The target is mannose-6-phosphate isomerase, a cupin superfamily protein from Thiohalomonas denitrificans.

Target sequence: MRTYTIMPENGFHVLGKSDRSEAATMVLEAGETTGGADNRHSGSDQWLYVLQGSGEATVGDASVGLTPGMLLLIEAGETHQVSASPDGPLQTLNFYAPPAY

Starting nanobody binder, numbered sequentially along the chain: QVQLVESGGGSVQAGGSLRLSCAASGSISDFKTMGWFRQAPGKEREGVAALIVGPGFPYYADSVKGRFTVSLDNAKNTVYLQMNSLKPEDTALYYCAASLELGSGILLPSEVDYWGQGTQVTVSA

Structure prediction before any mutation:
């Protein structure tokens, strides 16, 4: 058994992984956007959970506003971009299945 | 085997903009991080910006934050550095870098697995 305390800090931080899944935090500062038009994980699904803050995710051609408590599935191979609101940082908890990092 | 080729360097007056490109000969999905370093005359090579391949998460040096933007285009195997509001202090030889590991955010030189040859950026007062 392994336990992790979620202490969201600016950046992308892998918390831990097994052979089958991986957990990471991603914290974007206010107004920051993930870079590039076609970010993707070719071999992993990504579950993105919003811990705090707000923003926007674009997955393929669809966009959704991000708010605390939202859980987003980004399937393997889907392009995506995530942005934090200009009002504050966006804090997320992410799971990759299988591990991506 | 992997080659990184920079382009887009040149001379510009202060306040101007340049866009650097770095084309990779292999798939950039093989790297965990790609980024940009610079070395000014008489100074050590320093990290400028980096991007985690996959999420596209960017890191910036404090000196360029808000002025520079790193991005990638997976279809073209290319990473870009958009440099706006350039200052004379930004004058340096700029290197593309790639790592097979996540590294420590913006990357340390010791974490880089592949270097480009460099492209000169000169900013006049």
């Amino acid at each position: 058994m392994r336990t992790y305390t979620i202490m969201p800090e600016n950046g992308f931080h892998v918390l831990g992984k097994s052979d089958r899944s991986e957990a990471a935090t991603m914290v974007l500062e206010a107004g920051e956007t993930t870079g590039g038009a076609d970010n993707r994980h070719s071999g992993s699904d990504q579950w993105l959970y919003v811990l705090q803050g707000s923003g926007e995710a674009t997955v393929g051609d669809a966009s959704v506003g991000l708010t605390p408590g939202m859980l987003l599935l980004i399937e393997a191979g889907e392009t995506h971009q995530v942005s934090a609101s200009p009002d504050g940082p966006l804090q997320t908890l992410n799971f990759y299945a299988p591990p991506a990092y | 085997q992997v080659q990184l080729v920079e382009s887009g360097g040149g001379s510009v007056q202060a306040g101007g903009s340049l866009r650097l490109s770095c084309a990779a000969s292999g798939s950039i999905s093989d790297f965990k991080t790609m980024g940009w370093f610079r070395q000014a005359p008489g100074k050590e090579r320093e990290g400028v910006a980096a991007l985690i391949v996959g999420p596209g998460f960017p890191y910036y040096a404090d000196s360029v934050k808000g002025r520079f933007t790193v991005s990638l285009d997976n279809a073209k195997n290319t990473v870009y550095l958009q440099m706006n509001s350039l200052k004379p202090e930004d004058t340096a030889l700029y290197y593309c870098a790639a790592s097979l590991e996540l590294g420590s955010g913006i990357l340390l030189p010791s974490e880089v697995d592949y270097w480009g040859q460099g492209t000169q950026v000169t900013v006049s007062a």

Every structure and every gain or loss in binding described here is a computed estimate, not a measurement.

Should Val53→Ile/Phe57→Tyr be a priority when choosing which binders to make? Yes, predicted binding rises over the starting design. Both mutations lie in the binder's CDR2 loop. Ile53 keeps valine's backbone hydrogen bond to target Tyr101. Tyr57, like phenylalanine, rests against target Gly11, Phe12, Met26, Val27 and Leu28, but adds hydrogen bonds to the backbone of Gly11 and Val27. Binder Leu51 slips away from target Gly35. The new hydroxyl is a plausible source of the gain, though this trial cannot separate the mutations. The pair becomes the reference, the design to which the next mutation is applied.

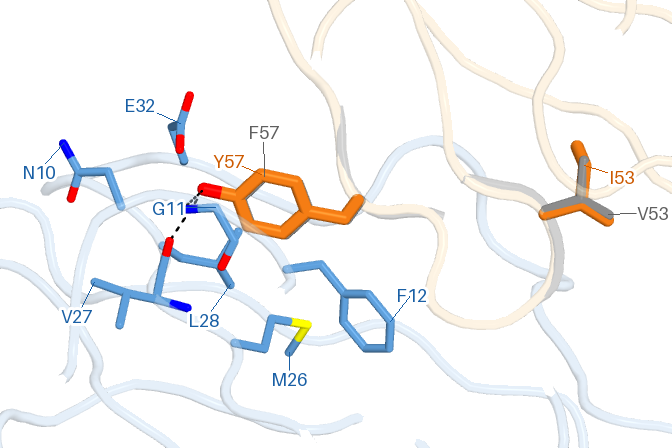
Val53→Ile/Phe57→Tyr, with old side chains in gray, new ones in orange, and target residues including Gly11, Phe12 and Val27 in blue. These views use one predicted model apiece and draw its polar contacts as dashes; the text goes by what most predictions agree on, which may be fewer bonds.

Does binding get worse or better with Tyr57→Trp? Much worse, the prediction says, and the reference stands. No reliable bound arrangement emerges, so the new contacts are unknown. Tryptophan is bulkier and has no hydroxyl, and may not fit where tyrosine meets the target backbone.

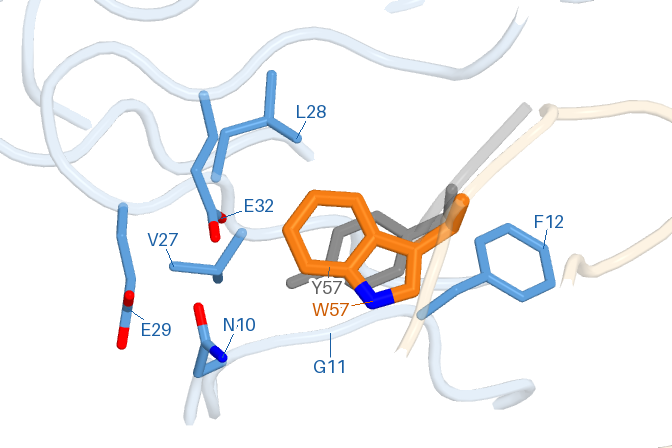
Tyr57→Trp beside target Gly11, Phe12, Val27 and Leu28.

Is Leu51→Ile likely to harm binding? No, it is predicted to help. In CDR2, leucine only grazes target Gly35, whereas isoleucine settles against it. Binder framework residue Asn74 also gains a hydrogen bond to target Asp38. Glycine leaves its backbone exposed, and a side chain that branches earlier may cover that surface better. Ile51 joins the reference.

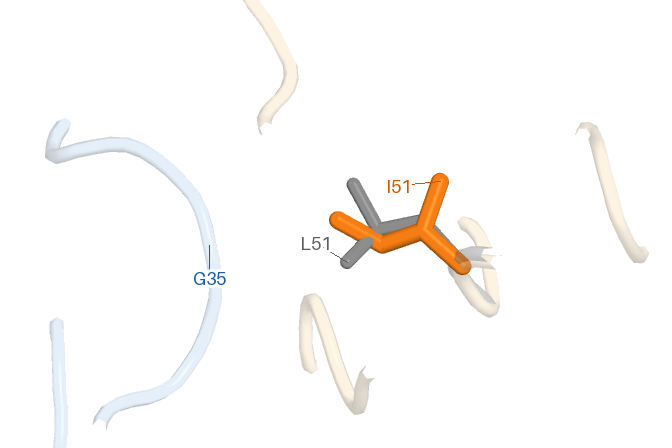
Leu51→Ile next to target Gly35.

Is binding impaired by Tyr57→His? Yes, severely in the prediction, so tyrosine stays. Histidine still touches target Gly11, Phe12, Met26 and Leu28, but loses Val27 and the hydrogen bonds to the target backbone. Binder Pro58 picks up a contact with target Glu32. The smaller ring probably cannot reach as far as tyrosine's hydroxyl.

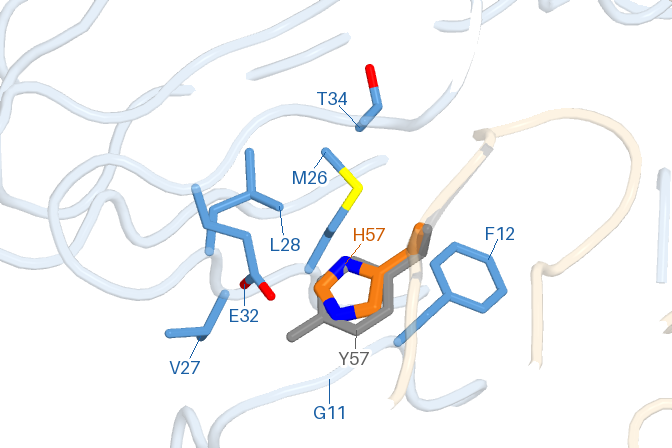
Tyr57→His among target Gly11, Phe12, Met26, Val27 and Leu28.

Is Gly54→Leu/Pro55→Tyr harmful or helpful? Harmful, according to the model, and neither mutation is kept. Binder position 54 trades its backbone hydrogen bond with target Arg40 for bonds to His41 and Tyr101. Tyr55 retains proline's contacts with target Phe12 and Tyr101, reaches Tyr96 and Ala100, and hydrogen-bonds to Glu22.

Other contacts shift too: binder Ile53 loses its bond to target Tyr101, and binder Ser71 leaves target Gly35. The added bulk may push the loop out of its favored position, although neither mutation can be blamed individually.

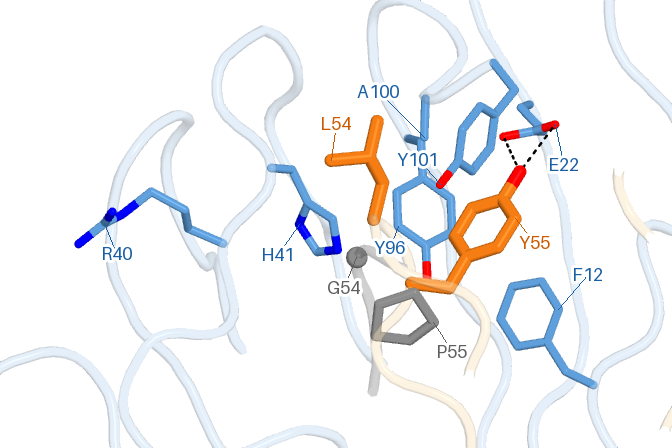
Gly54→Leu/Pro55→Tyr with target Phe12, Glu22, Arg40, His41, Tyr96 and Tyr101.

Does Ile51→Gln deserve priority? No, predicted binding falls sharply, and Ile51 remains. Glutamine makes only a glancing contact with target Gly35, which binder Ser71 also leaves. The backbone of binder residues 54 and 55 now bonds to target Asn39, and the link to Arg40 disappears. A flexible polar side chain seems a poor replacement for isoleucine's compact, nonpolar support.

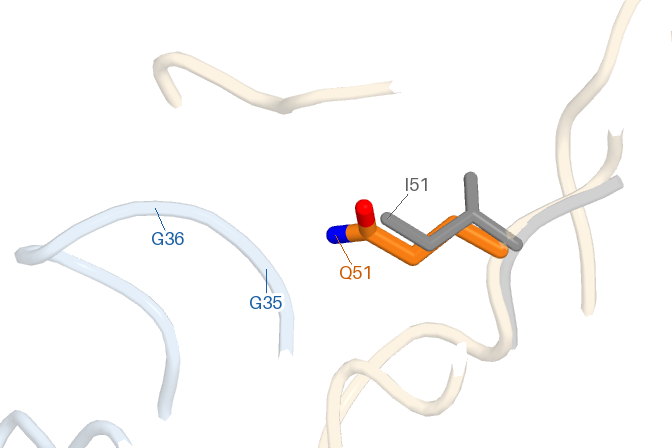
Ile51→Gln near target Gly35 and Gly36.

Will binding be worse or better with Leu102→Thr? The computed result is far worse, leaving the reference unchanged. From the binder's CDR3 loop, leucine leans on the rings of target Phe12 and Tyr101. Threonine scarcely reaches Tyr101, and binder Gly54 loses its bond to target Arg40. The shorter, more polar side chain probably leaves this aromatic patch poorly covered.

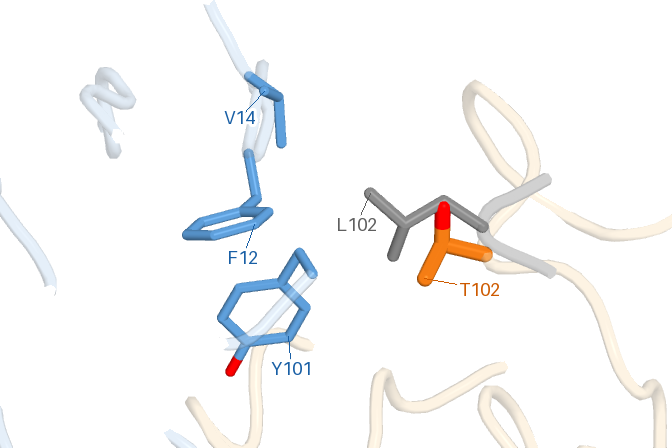
Leu102→Thr facing target Phe12, Val14 and Tyr101.

Is Tyr57→Asp likely to be harmful? Yes, a large loss is predicted, and the mutation is dropped. The model cannot place this binder with confidence. Aspartate presumably fails to replace the ring and brings a negative charge to the largely nonpolar surface of target Phe12, Met26 and Leu28.

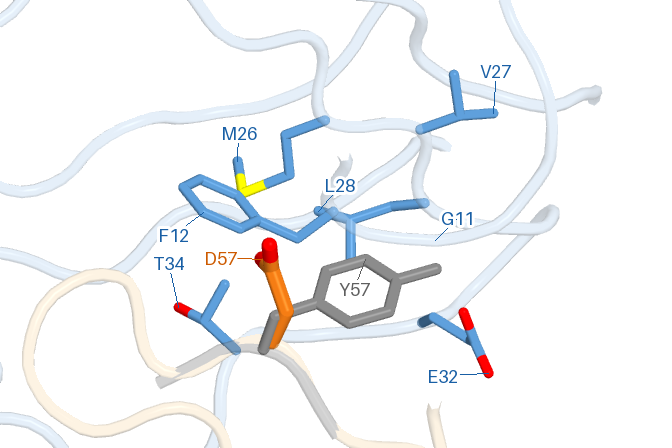
Tyr57→Asp laid onto the earlier design's pose, near target Phe12, Met26 and Leu28.

Does Tyr57→Met impair binding? Yes, in the prediction, though less severely than histidine or aspartate. Methionine keeps contact with target Gly11, Phe12, Met26 and Leu28, but gives up Val27 and the hydrogen bonds to the target backbone. Its long, flexible side chain may replace some of the ring's packing without supplying the polar anchor. The reference keeps Tyr57.

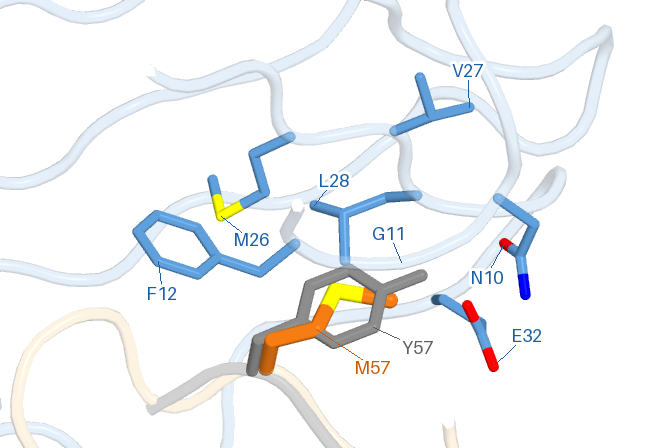
Tyr57→Met against target Gly11, Phe12, Met26 and Leu28.

Is Tyr57→Leu harmful or helpful? It is computed to be very harmful, and is set aside. No trustworthy complex is obtained. Leucine is nonpolar like methionine, but shorter and branched, which suggests that reach and shape matter here as well as hydrophobicity.

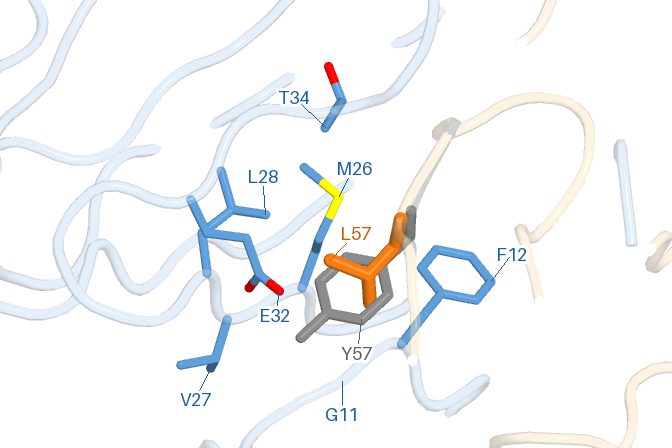
Tyr57→Leu near target Phe12, Met26, Val27 and Leu28.

Should Pro55→Tyr/Gly56→Asp be prioritized? No, expected binding drops steeply, so the reference holds. The binder's placement becomes uncertain. In the reference, binder Pro55 touches target Phe12 and Tyr101, while binder Gly56 bonds backbone to backbone with target Gly35. Such a close approach may leave no room for aspartate, but Tyr55 could also be responsible.

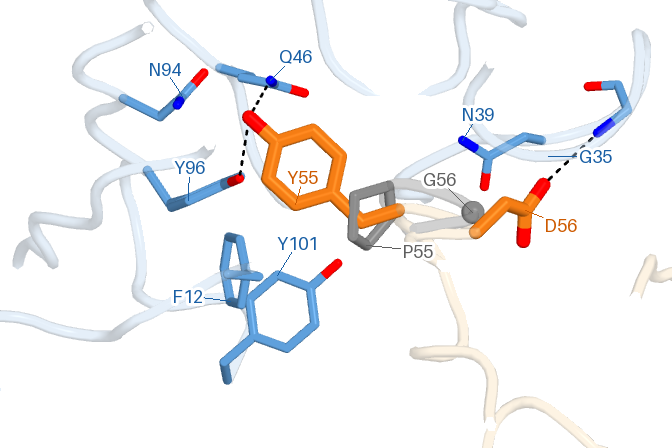
Pro55→Tyr/Gly56→Asp with target Phe12, Gly35, Asn39, Tyr96 and Tyr101.

Does binding get worse or better with Pro55→Ile? Better, by the prediction. Proline lies against target Phe12 and Tyr101. Isoleucine contacts target Phe12, Met26 and His41, and its backbone hydrogen-bonds to His41 and Tyr101. The backbone of binder Gly54 gains a bond to target His80.

Removing proline's ring frees a backbone NH and lets the loop adjust. That freedom, together with a branched nonpolar side chain, probably explains the gain. Ile55 enters the reference.

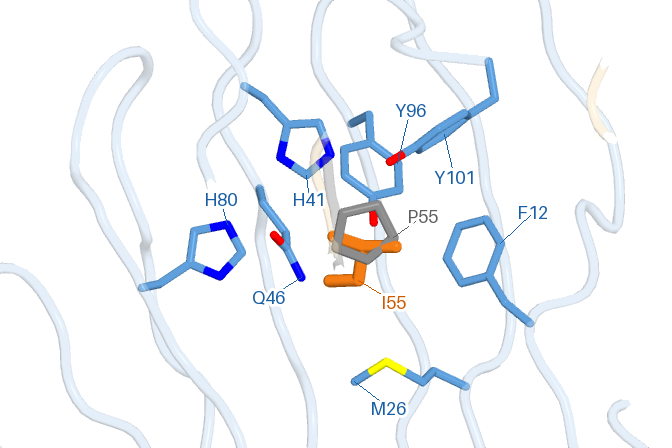
Pro55→Ile among target Phe12, Met26, His41, His80 and Tyr101.

Is Ile55→Pro/Tyr57→Phe likely to harm binding? Yes, the predicted loss is large, and both reversions are discarded. Pro55 gives up target Met26 and the backbone bonds to His41 and Tyr101, while binder Gly54 loses target His80. Phe57 keeps all of tyrosine's packing partners but none of its hydrogen bonds. Each mutation's share is unknown, but the result suggests that packing alone does not suffice in this loop.

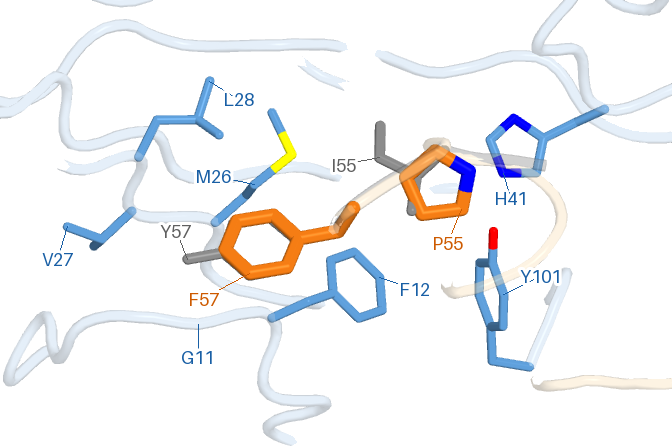
Ile55→Pro/Tyr57→Phe with target Gly11, Phe12, Met26, Val27, His41 and Tyr101.

Is binding impaired by Gly56→Ser/Tyr59→Ala? Yes, heavily in the model, and the reference is retained. No dependable binding geometry is found. Serine adds a side chain where the binder backbone meets target Gly35. Alanine removes a CDR2 tyrosine that covers target Gly11 and hydrogen-bonds to the backbone of Phe12. Either change could be costly.

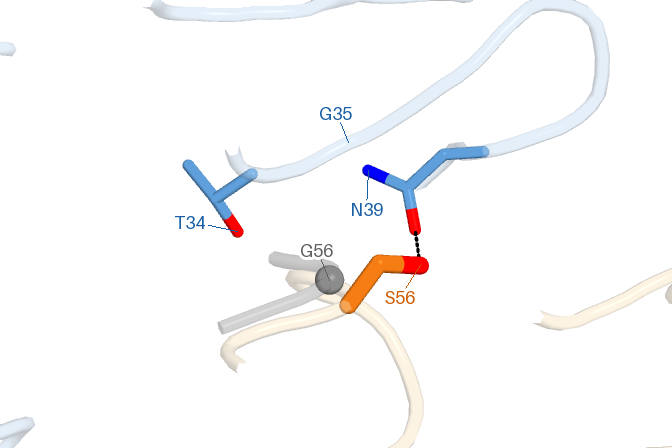
Gly56→Ser near target Thr34, Gly35 and Asn39.

Is Gly56→Leu/Tyr57→Met harmful or helpful? Strongly harmful, as predicted, so neither is carried forward. The model offers no convincing complex. Met57 alone weakened an earlier reference but still gave a defined interface, so leucine plausibly adds damage by crowding target Gly35.

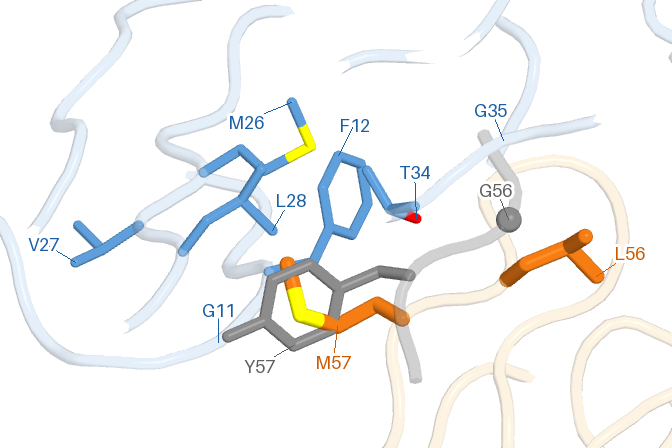
Gly56→Leu/Tyr57→Met beside target Gly11, Phe12, Met26, Val27 and Gly35.

Should Ile55→Met/Leu102→Phe be given priority? No, computed binding falls a long way, and the reference stays. Met55 keeps isoleucine's packing partners and adds target Gln46, but loses the backbone bond to His41. Phe102 adds target Val14 to leucine's contacts with Phe12 and Tyr101. The lost bond may matter, but the contacts do not readily explain so large a drop or show which mutation causes it.

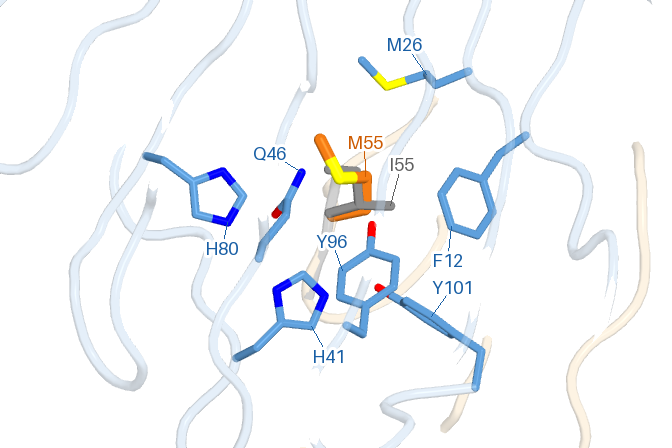
Ile55→Met among target Phe12, Met26, His41, Gln46 and Tyr101.

The best design overall carries Leu51→Ile/Val53→Ile/Pro55→Ile/Phe57→Tyr. It is predicted to bind far better than the starting nanobody, with a confidently modelled interface.

Final sequence: QVQLVESGGGSVQAGGSLRLSCAASGSISDFKTMGWFRQAPGKEREGVAAIIIGIGYPYYADSVKGRFTVSLDNAKNTVYLQMNSLKPEDTALYYCAASLELGSGILLPSEVDYWGQGTQVTVSA

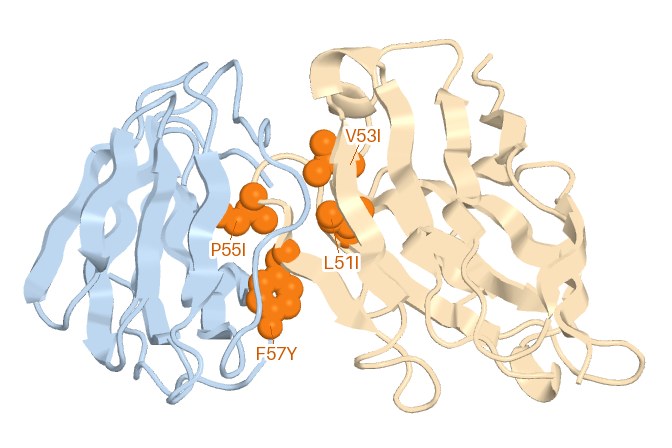
The whole final complex, with the target in pale blue, the binder in pale orange, and side chains that differ from the start as orange spheres.

Against this target, the predictions favor a CDR2 loop that combines close nonpolar packing with hydrogen bonds to or from backbone. Binder position 57 prefers tyrosine, with a ring for the surface around target Phe12, Met26 and Leu28 and a hydroxyl for the backbone of Gly11 and Val27. Isoleucine suits binder position 55, beside target Met26 and His41, and position 51, against target Gly35. Binder Leu102 covers target Phe12 and Tyr101, alongside binder Ile52.

The predictions also favor retaining binder Gly54, Gly56 and Tyr59, although these were changed only in pairs. Binder Lys65, in a salt bridge with target Glu29, and Asn74, bonded to target Asp38, contribute framework contacts whose importance is untested. The changes to avoid are replacing Tyr57, putting a polar residue at 51 or 102, restoring proline at 55, and adding bulk around the loop's glycines, even when that bulk creates new contacts.